# A minibinder against a GspE N-terminal domain

The starting design is a 64-residue helical minibinder that lays its third helix across its target, a type II secretion system protein GspE N-terminal domain-containing protein from a Dependentiae bacterium.

Target sequence: MKSANLIEGLSIILARDHLLKFTDIQALKKSFDYDEDISFEDFLLEGEFISKSDLLQALSEYYQVPQCDVTGVFLDHYLMTLIPRDVLIEHIMVPYLREGDTLWVVAAEPKDPHLPVVLGQYMTHSFSFMVGLPQDILTAIEEYTDESDTYQPNDIANRLMERSAPEIYTPDQYDERIPLLIEENDDEYESK

Starting design: SMEERAERVRAELEERAKDDPDAAYDLEDFRYYLREAEEGGDDDGGRRRLHRFLIRYLFYRYLQ

Co-folded model of the target and the binder:
Amino acid sequence: MKSANLIEGLSIILARDHLLKFTDIQALKKSFDYDEDISFEDFLLEGEFISKSDLLQALSEYYQVPQCDVTGVFLDHYLMTLIPRDVLIEHIMVPYLREGDTLWVVAAEPKDPHLPVVLGQYMTHSFSFMVGLPQDILTAIEEYTDESDTYQPNDIANRLMERSAPEIYTPDQYDERIPLLIEENDDEYESK
Amino acid sequence: SMEERAERVRAELEERAKDDPDAAYDLEDFRYYLREAEEGGDDDGGRRRLHRFLIRYLFYRYLQ
């Protein structure tokens, strides 16, 4: 449902701006499988039909929000800990930046009316949204919230140790960490 | 899913390759990427290249 509206609206922008030919867009629509686990945005990128920069710019226009390439920014680990990992994954969003009372959030569907409601359960900020690419957002969630550490007691050293894997060494490893969202990881909740 | 997309493409290519040398070349490429994806273990690169092949193959099929 939401994907069909996006596909049509994005297609108009892409054709208008001469980023894709109309005939190519029609073939892409026919080849896209709504039942597959890939978003239309990531489908276009995976097939190399459009650059990430051009796609983000088109998405920014479609949603009428600023764009954010999450692979090019540093996310605040503390902000990432304020929202459960499975909530971030479910809504495909990450907190990006706090400016005073405003929290900027990068989301794959930045106009989803559930996002402010869900965020309000964990935080009391005003929320403003940016659009990001779904796979990049999911990859960022895996990198910033992945518990690579073994189980450890509640002590100050463990709380101050950031679980962080350096992803900057191999930029071409994007798929494996996200397509396996088959279990909310029992080891990610902090209940004891 | 990628697996469902791969099966559709395999079935189509195997049928087309009986009469079409271009499909036979595409079938060889498909099998190469499939083997690369299967032999890569946890390496995302092979699976991504297979996925890209499948997406582009279907695009060109619908373009003509």
């Amino acid at each position: 449902m939401k994907s069909a509206n996006l596909i049509e609206g994005l297609s108009i922008i892409l054709a208008r701006d001469h980023l894709l030919k109309f005939t190519d867009i029609q073939a892409l629509k026919k080849s896209f499988d709504y039942d597959e686990d890939i978003s239309f945005e990531d489908f276009l990128l995976e097939g190399e039909f459009i650059s990430k920069s051009d796609l983000l710019q088109a998405l920014s226009e479609y949603y009428q929000v600023p764009q954010c390439d999450v692979t090019g920014v540093f996310l605040d680990h503390y902000l990432m800990t304020l929202i459960p990992r499975d909530v971030l994954i479910e809504h495909i969003m990450v907190p990006y930046l706090r400016e005073g009372d405003t929290l900027w959030v990068v989301a794959a569907e930045p106009k989803d009316p559930h996002l402010p409601v869900v965020l309000g359960q964990y935080m009391t900020h005003s929320f403003s949204f940016m659009v990001g690419l779904p796979q990049d957002i999911l990859t960022a969630i895996e990198e910033y919230t992945d518990e690579s550490d073994t189980y450890q007691p509640n002590d100050i050293a463990n709380r101050l140790m950031e679980r962080s894997a350096p992803e900057i060494y191999t930029p071409d490893q994007y798929d494996e960490r996200i397509p396996l969202l088959i279990e909310e990881n029992d080891d990610e909740y902090e209940s004891k | 899913s990628m697996e469902e997309r791969a099966e559709r493409v395999r079935a189509e290519l195997e049928e087309r390759a009986k009469d079409d040398p271009d499909a036979a070349y595409d079938l060889e490429d498909f099998r190469y990427y499939l083997r690369e994806a299967e032999e890569g273990g946890d390496d995302d690169g092979g699976r991504r290249r297979l996925h890209r092949f499948l997406i582009r193959y279907l695009f060109y099929r619908y373009l003509q």

On binder helix 3, Ile55, Phe59, Tyr62 and Leu63 cover a patch that includes the target's Ala27, Leu28, Phe43 and Phe49. Around it, binder Arg5, Arg8 and Arg52 form salt bridges with the target's Glu36, Asp33 and Glu48, respectively.

All structures and changes in binding here are computed, not measured. Each step edits the template, meaning the best design so far, and is compared with it. Edited residues always belong to the binder.

## The contact with the target's Glu48

Is the variant with Arg52 to Met and Tyr62 to Leu predicted to bind better than the template, worse, or the same?

Prediction: Far worse. In the template, Arg52 pairs with the target's Glu48 and hydrogen-bonds to its Glu46 backbone, while Tyr62 rests on target Ala27, Lys30 and Ser31. The variant has no reliable pose. Methionine cannot form a salt bridge, a plausible cause, but the edits are not tested separately.

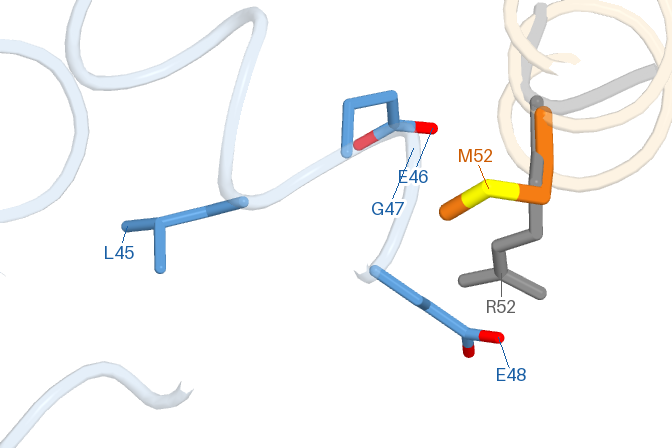
Arg52 to Met, overlaid on the earlier pose near target Glu46 and Glu48, with the old side chain gray, the new one orange and target residues blue. Throughout, dashed lines are the polar contacts of just the one model drawn; the text counts only contacts that most of the models share.

Are Glu4 to Arg and Arg52 to Lys bad news for predicted binding?

Prediction: No, they are good news, and this variant becomes the template. Glu4 sits close to the like-charged Asp33 of the target, whereas Arg4 forms salt bridges with target Asp33 and Asp35. Lys52 keeps the bridge to target Glu48 but gives up the backbone hydrogen bond. The pose shifts, bringing binder Arg56 against target Phe49. Turning repulsion into attraction is a likely benefit, though neither edit can claim the gain alone.

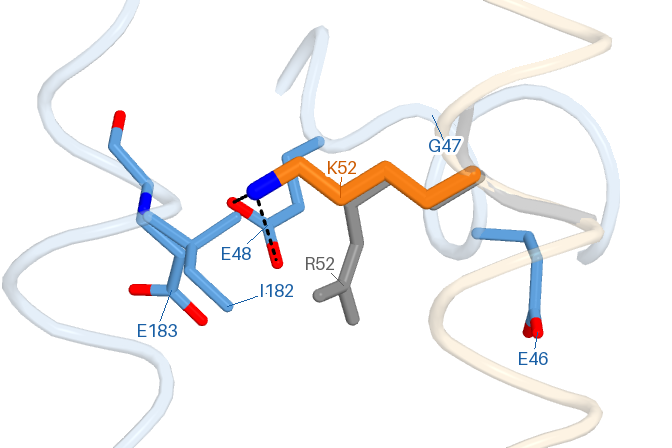
Arg52 to Lys near target Glu46, Gly47 and Glu48, with the old binder overlaid on the new pose.

## The face of helix 3

Does Leu58 to Glu damage the modelled interface?

Prediction: No, binding likely benefits, and Glu58 is carried forward. Both side chains only graze the target's Ser31, so direct contact does not explain the gain. As the pose shifts, binder Arg8 picks up a salt bridge with target Asp33, and binder Arg56 stops packing on target Gly47. The benefit may be indirect.

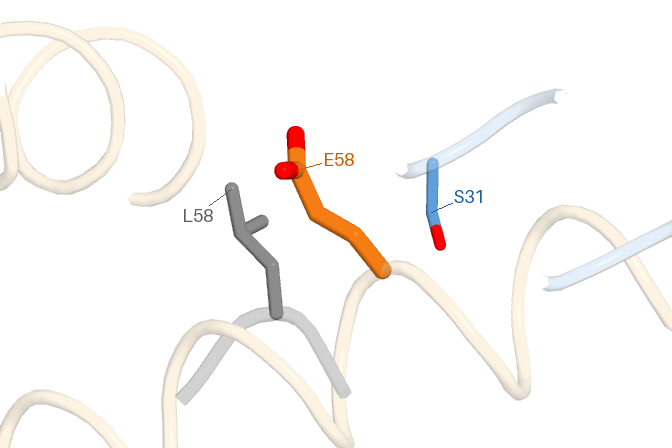
Leu58 to Glu beside target Ser31.

Would Gly45 to Tyr with Arg56 to Ile be expected to bind better or worse than the template?

Prediction: Much worse. Position 45 has no lasting target contact with either residue. Arg56 hydrogen-bonds to the backbone of target Gly47 and lies against Phe49, while Ile56 hardly reaches them. Binder Arg5 gains a hydrogen bond to target Ser31. Losing arginine's reach and polar tip is a reasonable explanation, although Tyr45 could also disturb the binder itself.

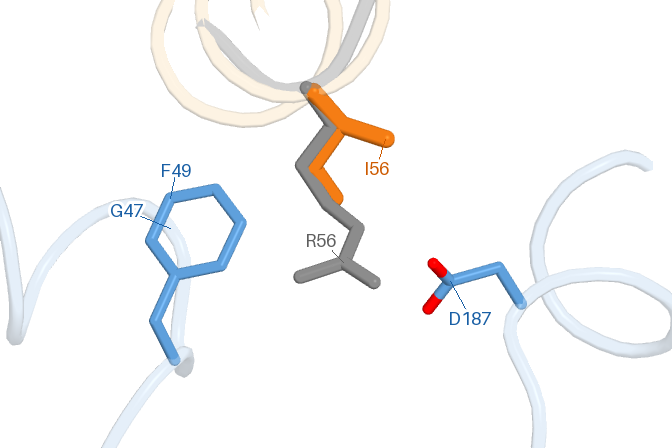
Arg56 to Ile near target Gly47 and Phe49, with the old binder overlaid on the new pose.

Can His51 to Lys and Phe59 to Tyr go in without a predicted loss of binding?

Prediction: No, binding likely drops. His51 hydrogen-bonds to the target's Glu36, but Lys51 merely brushes its Glu46. Tyr59 keeps the packing on target Asp24, Ala27, Leu28 and Phe49 and adds a hydrogen bond to Asp24. The pose moves, and binder Leu63 leaves target Thr23. Either edit could be responsible, and a new hydrogen bond evidently does not guarantee a net gain.

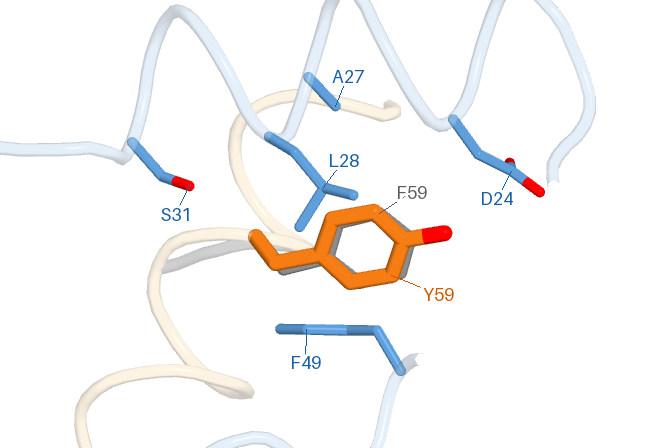
Phe59 to Tyr among target Asp24, Ala27, Leu28 and Phe49, with the old binder overlaid on the new pose.

In which direction does Glu58 to Tyr push predicted binding?

Prediction: Downward. Tyr58 packs on the target's Ser31, which Glu58 only skims, and binder Ile55 gains a backbone hydrogen bond to that serine. However, binder Arg5 and His51 lose their bonds to target Glu36, and binder Arg8 loses its bridge to target Asp33. The bulky ring seems to buy local contact at the expense of the polar network.

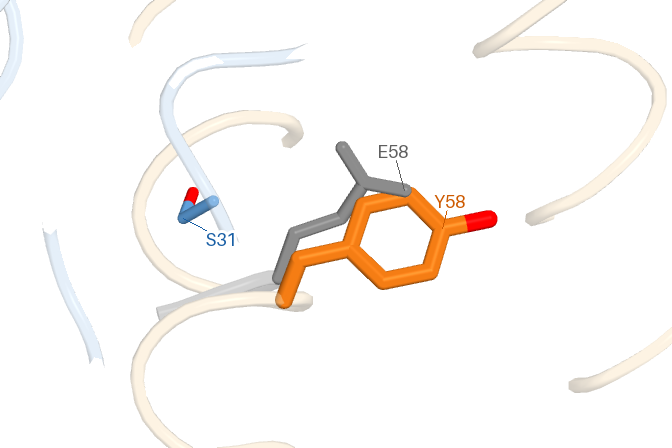
Glu58 to Tyr beside target Ser31.

## The N-terminal end and the hydrophobic patch

Is the Ser1 to Gly variant modelled as a better binder than the template, a worse one, or the same?

Prediction: Better, so Gly1 joins the template. Ser1 lightly touches the target's Asp35, Glu36 and Asp37, and Gly1 stays just within reach of Glu36 and Asp37. A smaller, more flexible terminus may sit more easily by this loop, but the contacts offer no clear reason.

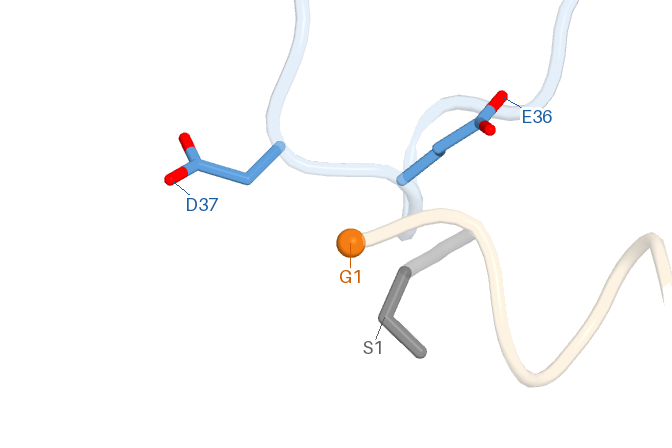
Ser1 to Gly near target Glu36 and Asp37.

Is Met2 to Gln bad news for the binding we expect?

Prediction: Yes, it is bad news. Methionine and glutamine both make only glancing contact with the target's Glu36. The new side chain is more polar, but nothing in the contacts accounts for the drop.

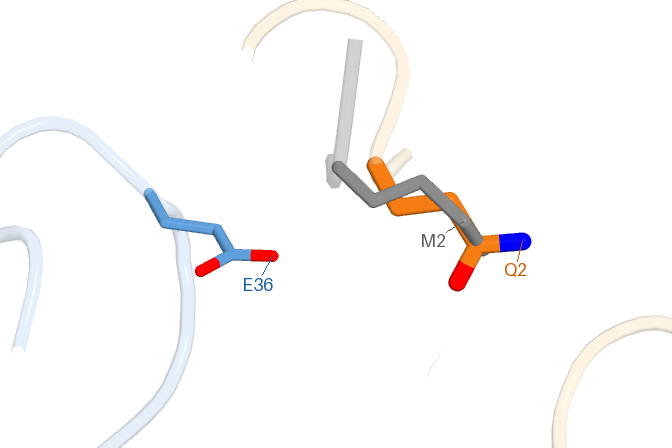
Met2 to Gln near target Glu36.

Does Phe59 to Met harm the computed interface?

Prediction: Yes, binding likely suffers. Met59 touches the same target residues as Phe59, namely Asp24, Ala27, Leu28 and Phe49. Elsewhere, binder Arg5 gains a hydrogen bond to target Ser31, while binder Arg8 loses its bridge to target Asp33. A flat, rigid ring probably fills this largely nonpolar site better than a flexible chain does.

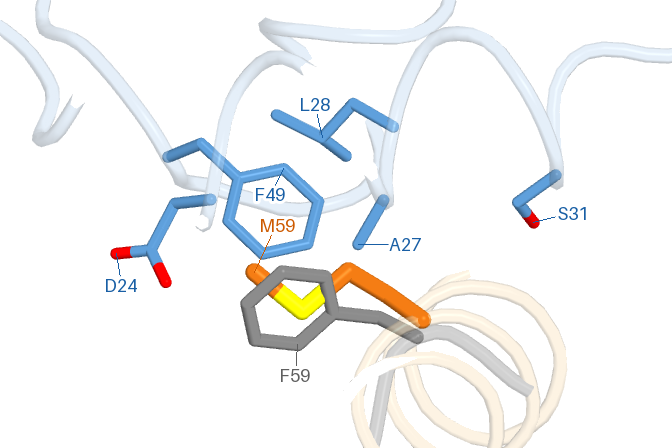
Phe59 to Met among target Asp24, Ala27, Leu28 and Phe49, with the old binder overlaid on the new pose.

Should the Glu7 to Arg variant bind better or worse than the template in the model?

Prediction: Neither; it is about the same, and the template keeps Glu7. Neither side chain holds a contact with the target, and binder Leu63 slips off target Thr23. Even against an acidic target, added positive charge seems to do little without a partner in reach.

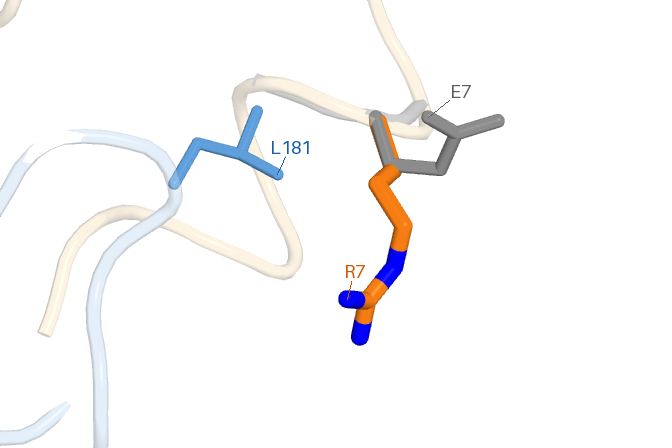
Glu7 to Arg near target Leu181, with the old binder overlaid on the new pose.

Can Met2 to Asp be made with no expected cost to binding?

Prediction: No, binding likely falls. Where Met2 grazes the target's Glu36, Asp2 puts a negative charge beside it. Repulsion may contribute, but neutral glutamine also fares worse here, so the loss of methionine itself may matter.

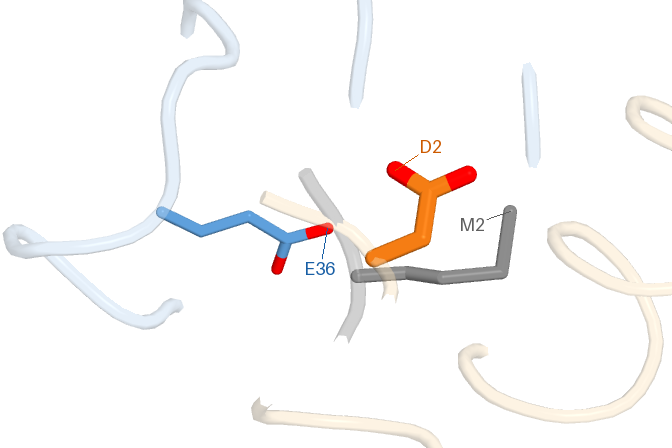
Met2 to Asp near target Glu36.

## Helices 2 and 3

Which way does Leu50 to Phe move computed binding?

Prediction: Nowhere; it stays about level, and Leu50 remains. Position 50 makes no persistent contact with the target before or after, so the larger hydrophobic side chain presumably has nothing there to grip.

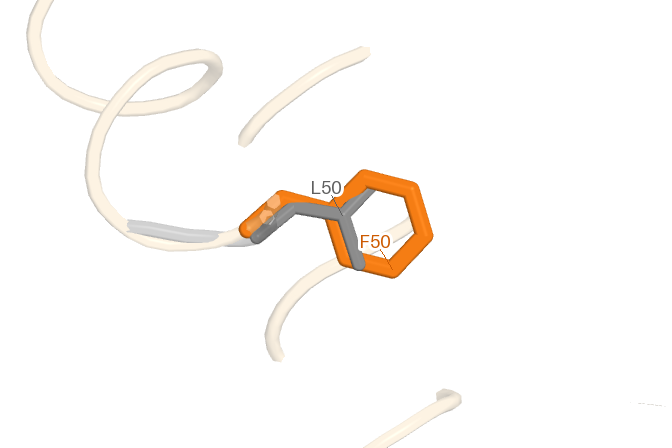
Leu50 to Phe, with no target residue close enough to be drawn.

With Asp26 to Phe and Tyr62 to Ala, is predicted binding better, worse, or the same?

Prediction: About the same, and neither edit is kept. Position 26 stays clear of the target. Ala62 still packs on target Ala27 and Lys30 but loses Ser31, and binder Leu63 loses target Thr23. The tyrosine ring looks dispensable, unless Phe26 compensates. This also casts suspicion on Met52 in the first step, without proving it responsible.

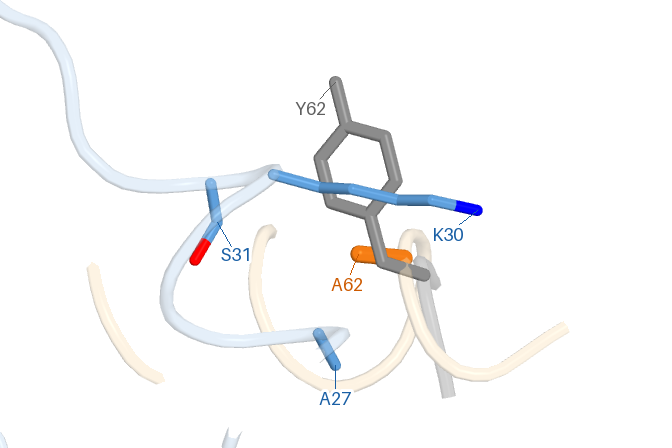
Tyr62 to Ala beside target Ala27, Lys30 and Ser31.

## The target's stretch from Glu46 to Phe49

Do Arg48 to Tyr and Lys52 to Ser spell bad news for modelled binding?

Prediction: Yes, they do. Binder Tyr48 packs on the target's Glu46, which Arg48 scarcely meets. Ser52 hydrogen-bonds to that glutamate's backbone but gives up the salt bridge to target Glu48. Binder Arg5 and His51 gain hydrogen bonds, while binder Arg8, Arg56 and Leu63 lose contacts with target Asp33, Phe49 and Thr23, respectively. Both edits remove positive charge beside target glutamates, which may outweigh the new contacts.

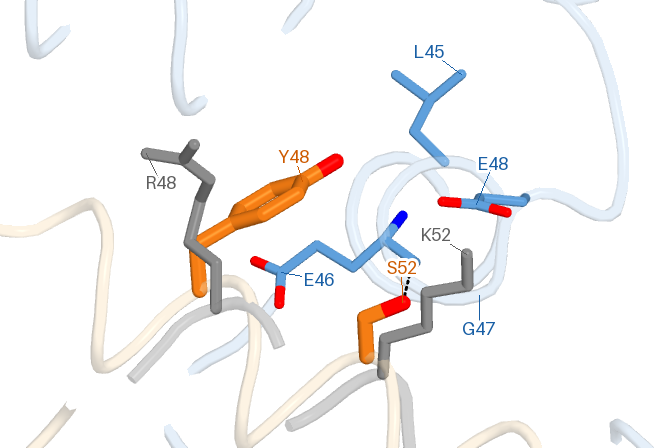
Lys52 to Ser and Arg48 to Tyr near target Glu46, Gly47 and Glu48.

Do His51 to Tyr and Lys52 to Tyr damage the predicted interface?

Prediction: Yes, binding likely suffers greatly. In the template, His51 hydrogen-bonds to target Glu36 and leans on Glu46, and Lys52 pairs with target Glu48. With the tyrosines, the model finds no trustworthy pose. Crowding or lost charge could explain this. Every variant lacking a positive residue at 52 fares worse, though each also carries another edit.

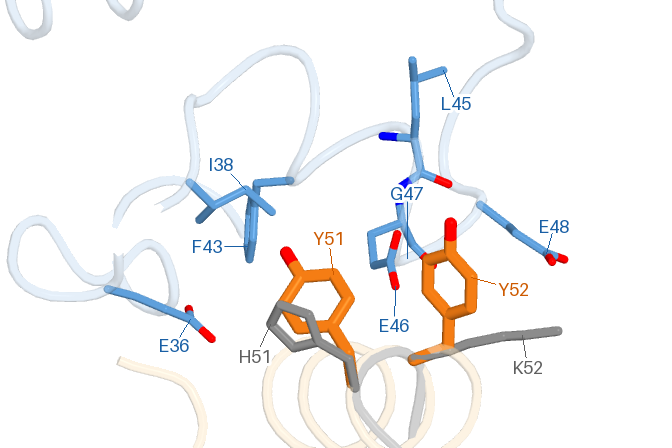
Lys52 to Tyr and His51 to Tyr, overlaid on the earlier pose near target Glu36, Glu46 and Glu48.

Would Arg4 to Val with Ile55 to Phe be predicted to bind better or worse than the template?

Prediction: Far worse. Arg4 packs on the target's Asp35 and forms a salt bridge with it, while Ile55 nestles among target Phe43, Glu46, Gly47 and Phe49. The variant cannot be placed with confidence. Valine cannot make the bridge, and phenylalanine may be too large for the space, so either or both could be at fault.

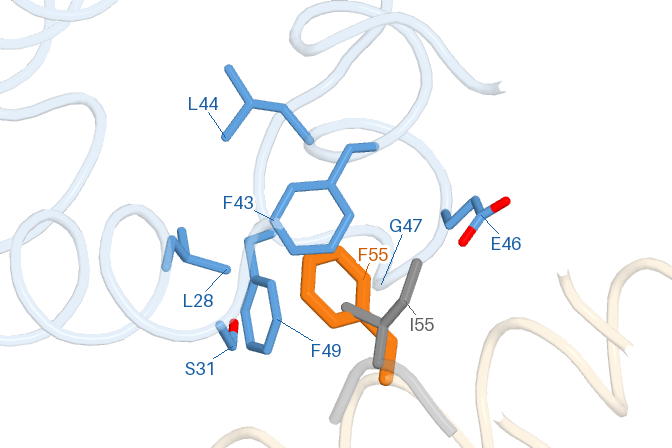
Ile55 to Phe among target Phe43, Glu46, Gly47 and Phe49.

Can Arg56 to His and Leu63 to Ile be introduced without losing predicted binding?

Prediction: No, binding likely drops sharply. His56 preserves arginine's hydrogen bond to the target's Gly47 backbone and its packing on Gly47 and Phe49. Leu63 packs on target Thr23 and Ala27, whereas Ile63 only brushes Asp24 and Ala27. The pose shifts, and binder Arg5 gains a hydrogen bond to target Ser31. Looser packing at 63 or lost charge at 56 may contribute, but the contacts hardly explain so large a fall.

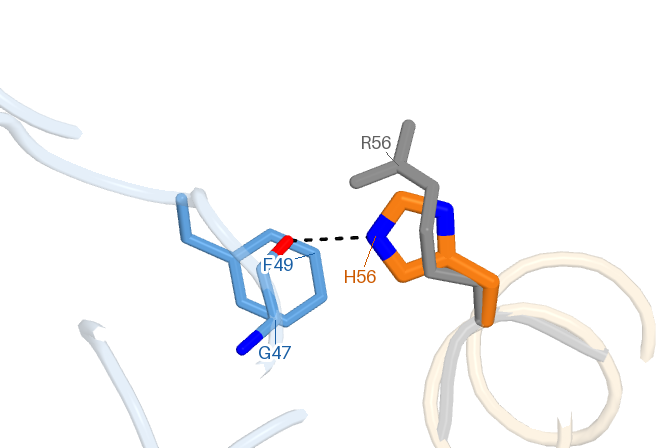
Arg56 to His near target Gly47 and Phe49, with the old binder overlaid on the new pose.

## The interface as a whole

The best design carries Ser1 to Gly, Glu4 to Arg, Arg52 to Lys and Leu58 to Glu. It is predicted to bind far better than the starting design, with a confidently modelled interface.

Final design: GMERRAERVRAELEERAKDDPDAAYDLEDFRYYLREAEEGGDDDGGRRRLHKFLIRYEFYRYLQ

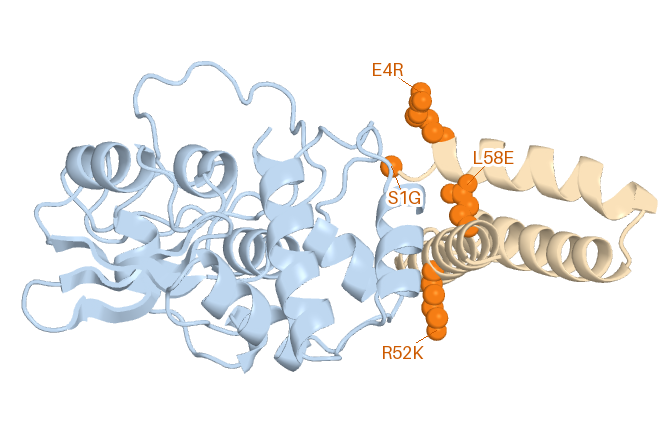
The final complex, with the target pale blue, the binder pale orange and side chains that differ from the start as orange spheres.

What does this target want from a binder? The predictions favor a hydrophobic center on helix 3, with Ile55 against target Phe43 and Phe49, Phe59 against target Leu28 and Phe49, and Leu63 against target Thr23 and Ala27. Around it they favor positive side chains that reach acidic partners: binder Arg4, Arg5, Arg8 and Lys52, facing target Asp35, Glu36, Asp33 and Glu48, respectively. Binder His51 and Arg56 add hydrogen bonds to target Glu36 and the Gly47 backbone. Much of this evidence comes from paired edits, so individual contributions remain uncertain.

At the binder's edges, the predictions favor Gly1, Met2 and Glu58, while positions 7, 26, 50 and 62 appear tolerant. They argue against acidic side chains next to the target's acidic loop, methionine at 59, tyrosine at 58, and trading the charged rim for extra packing.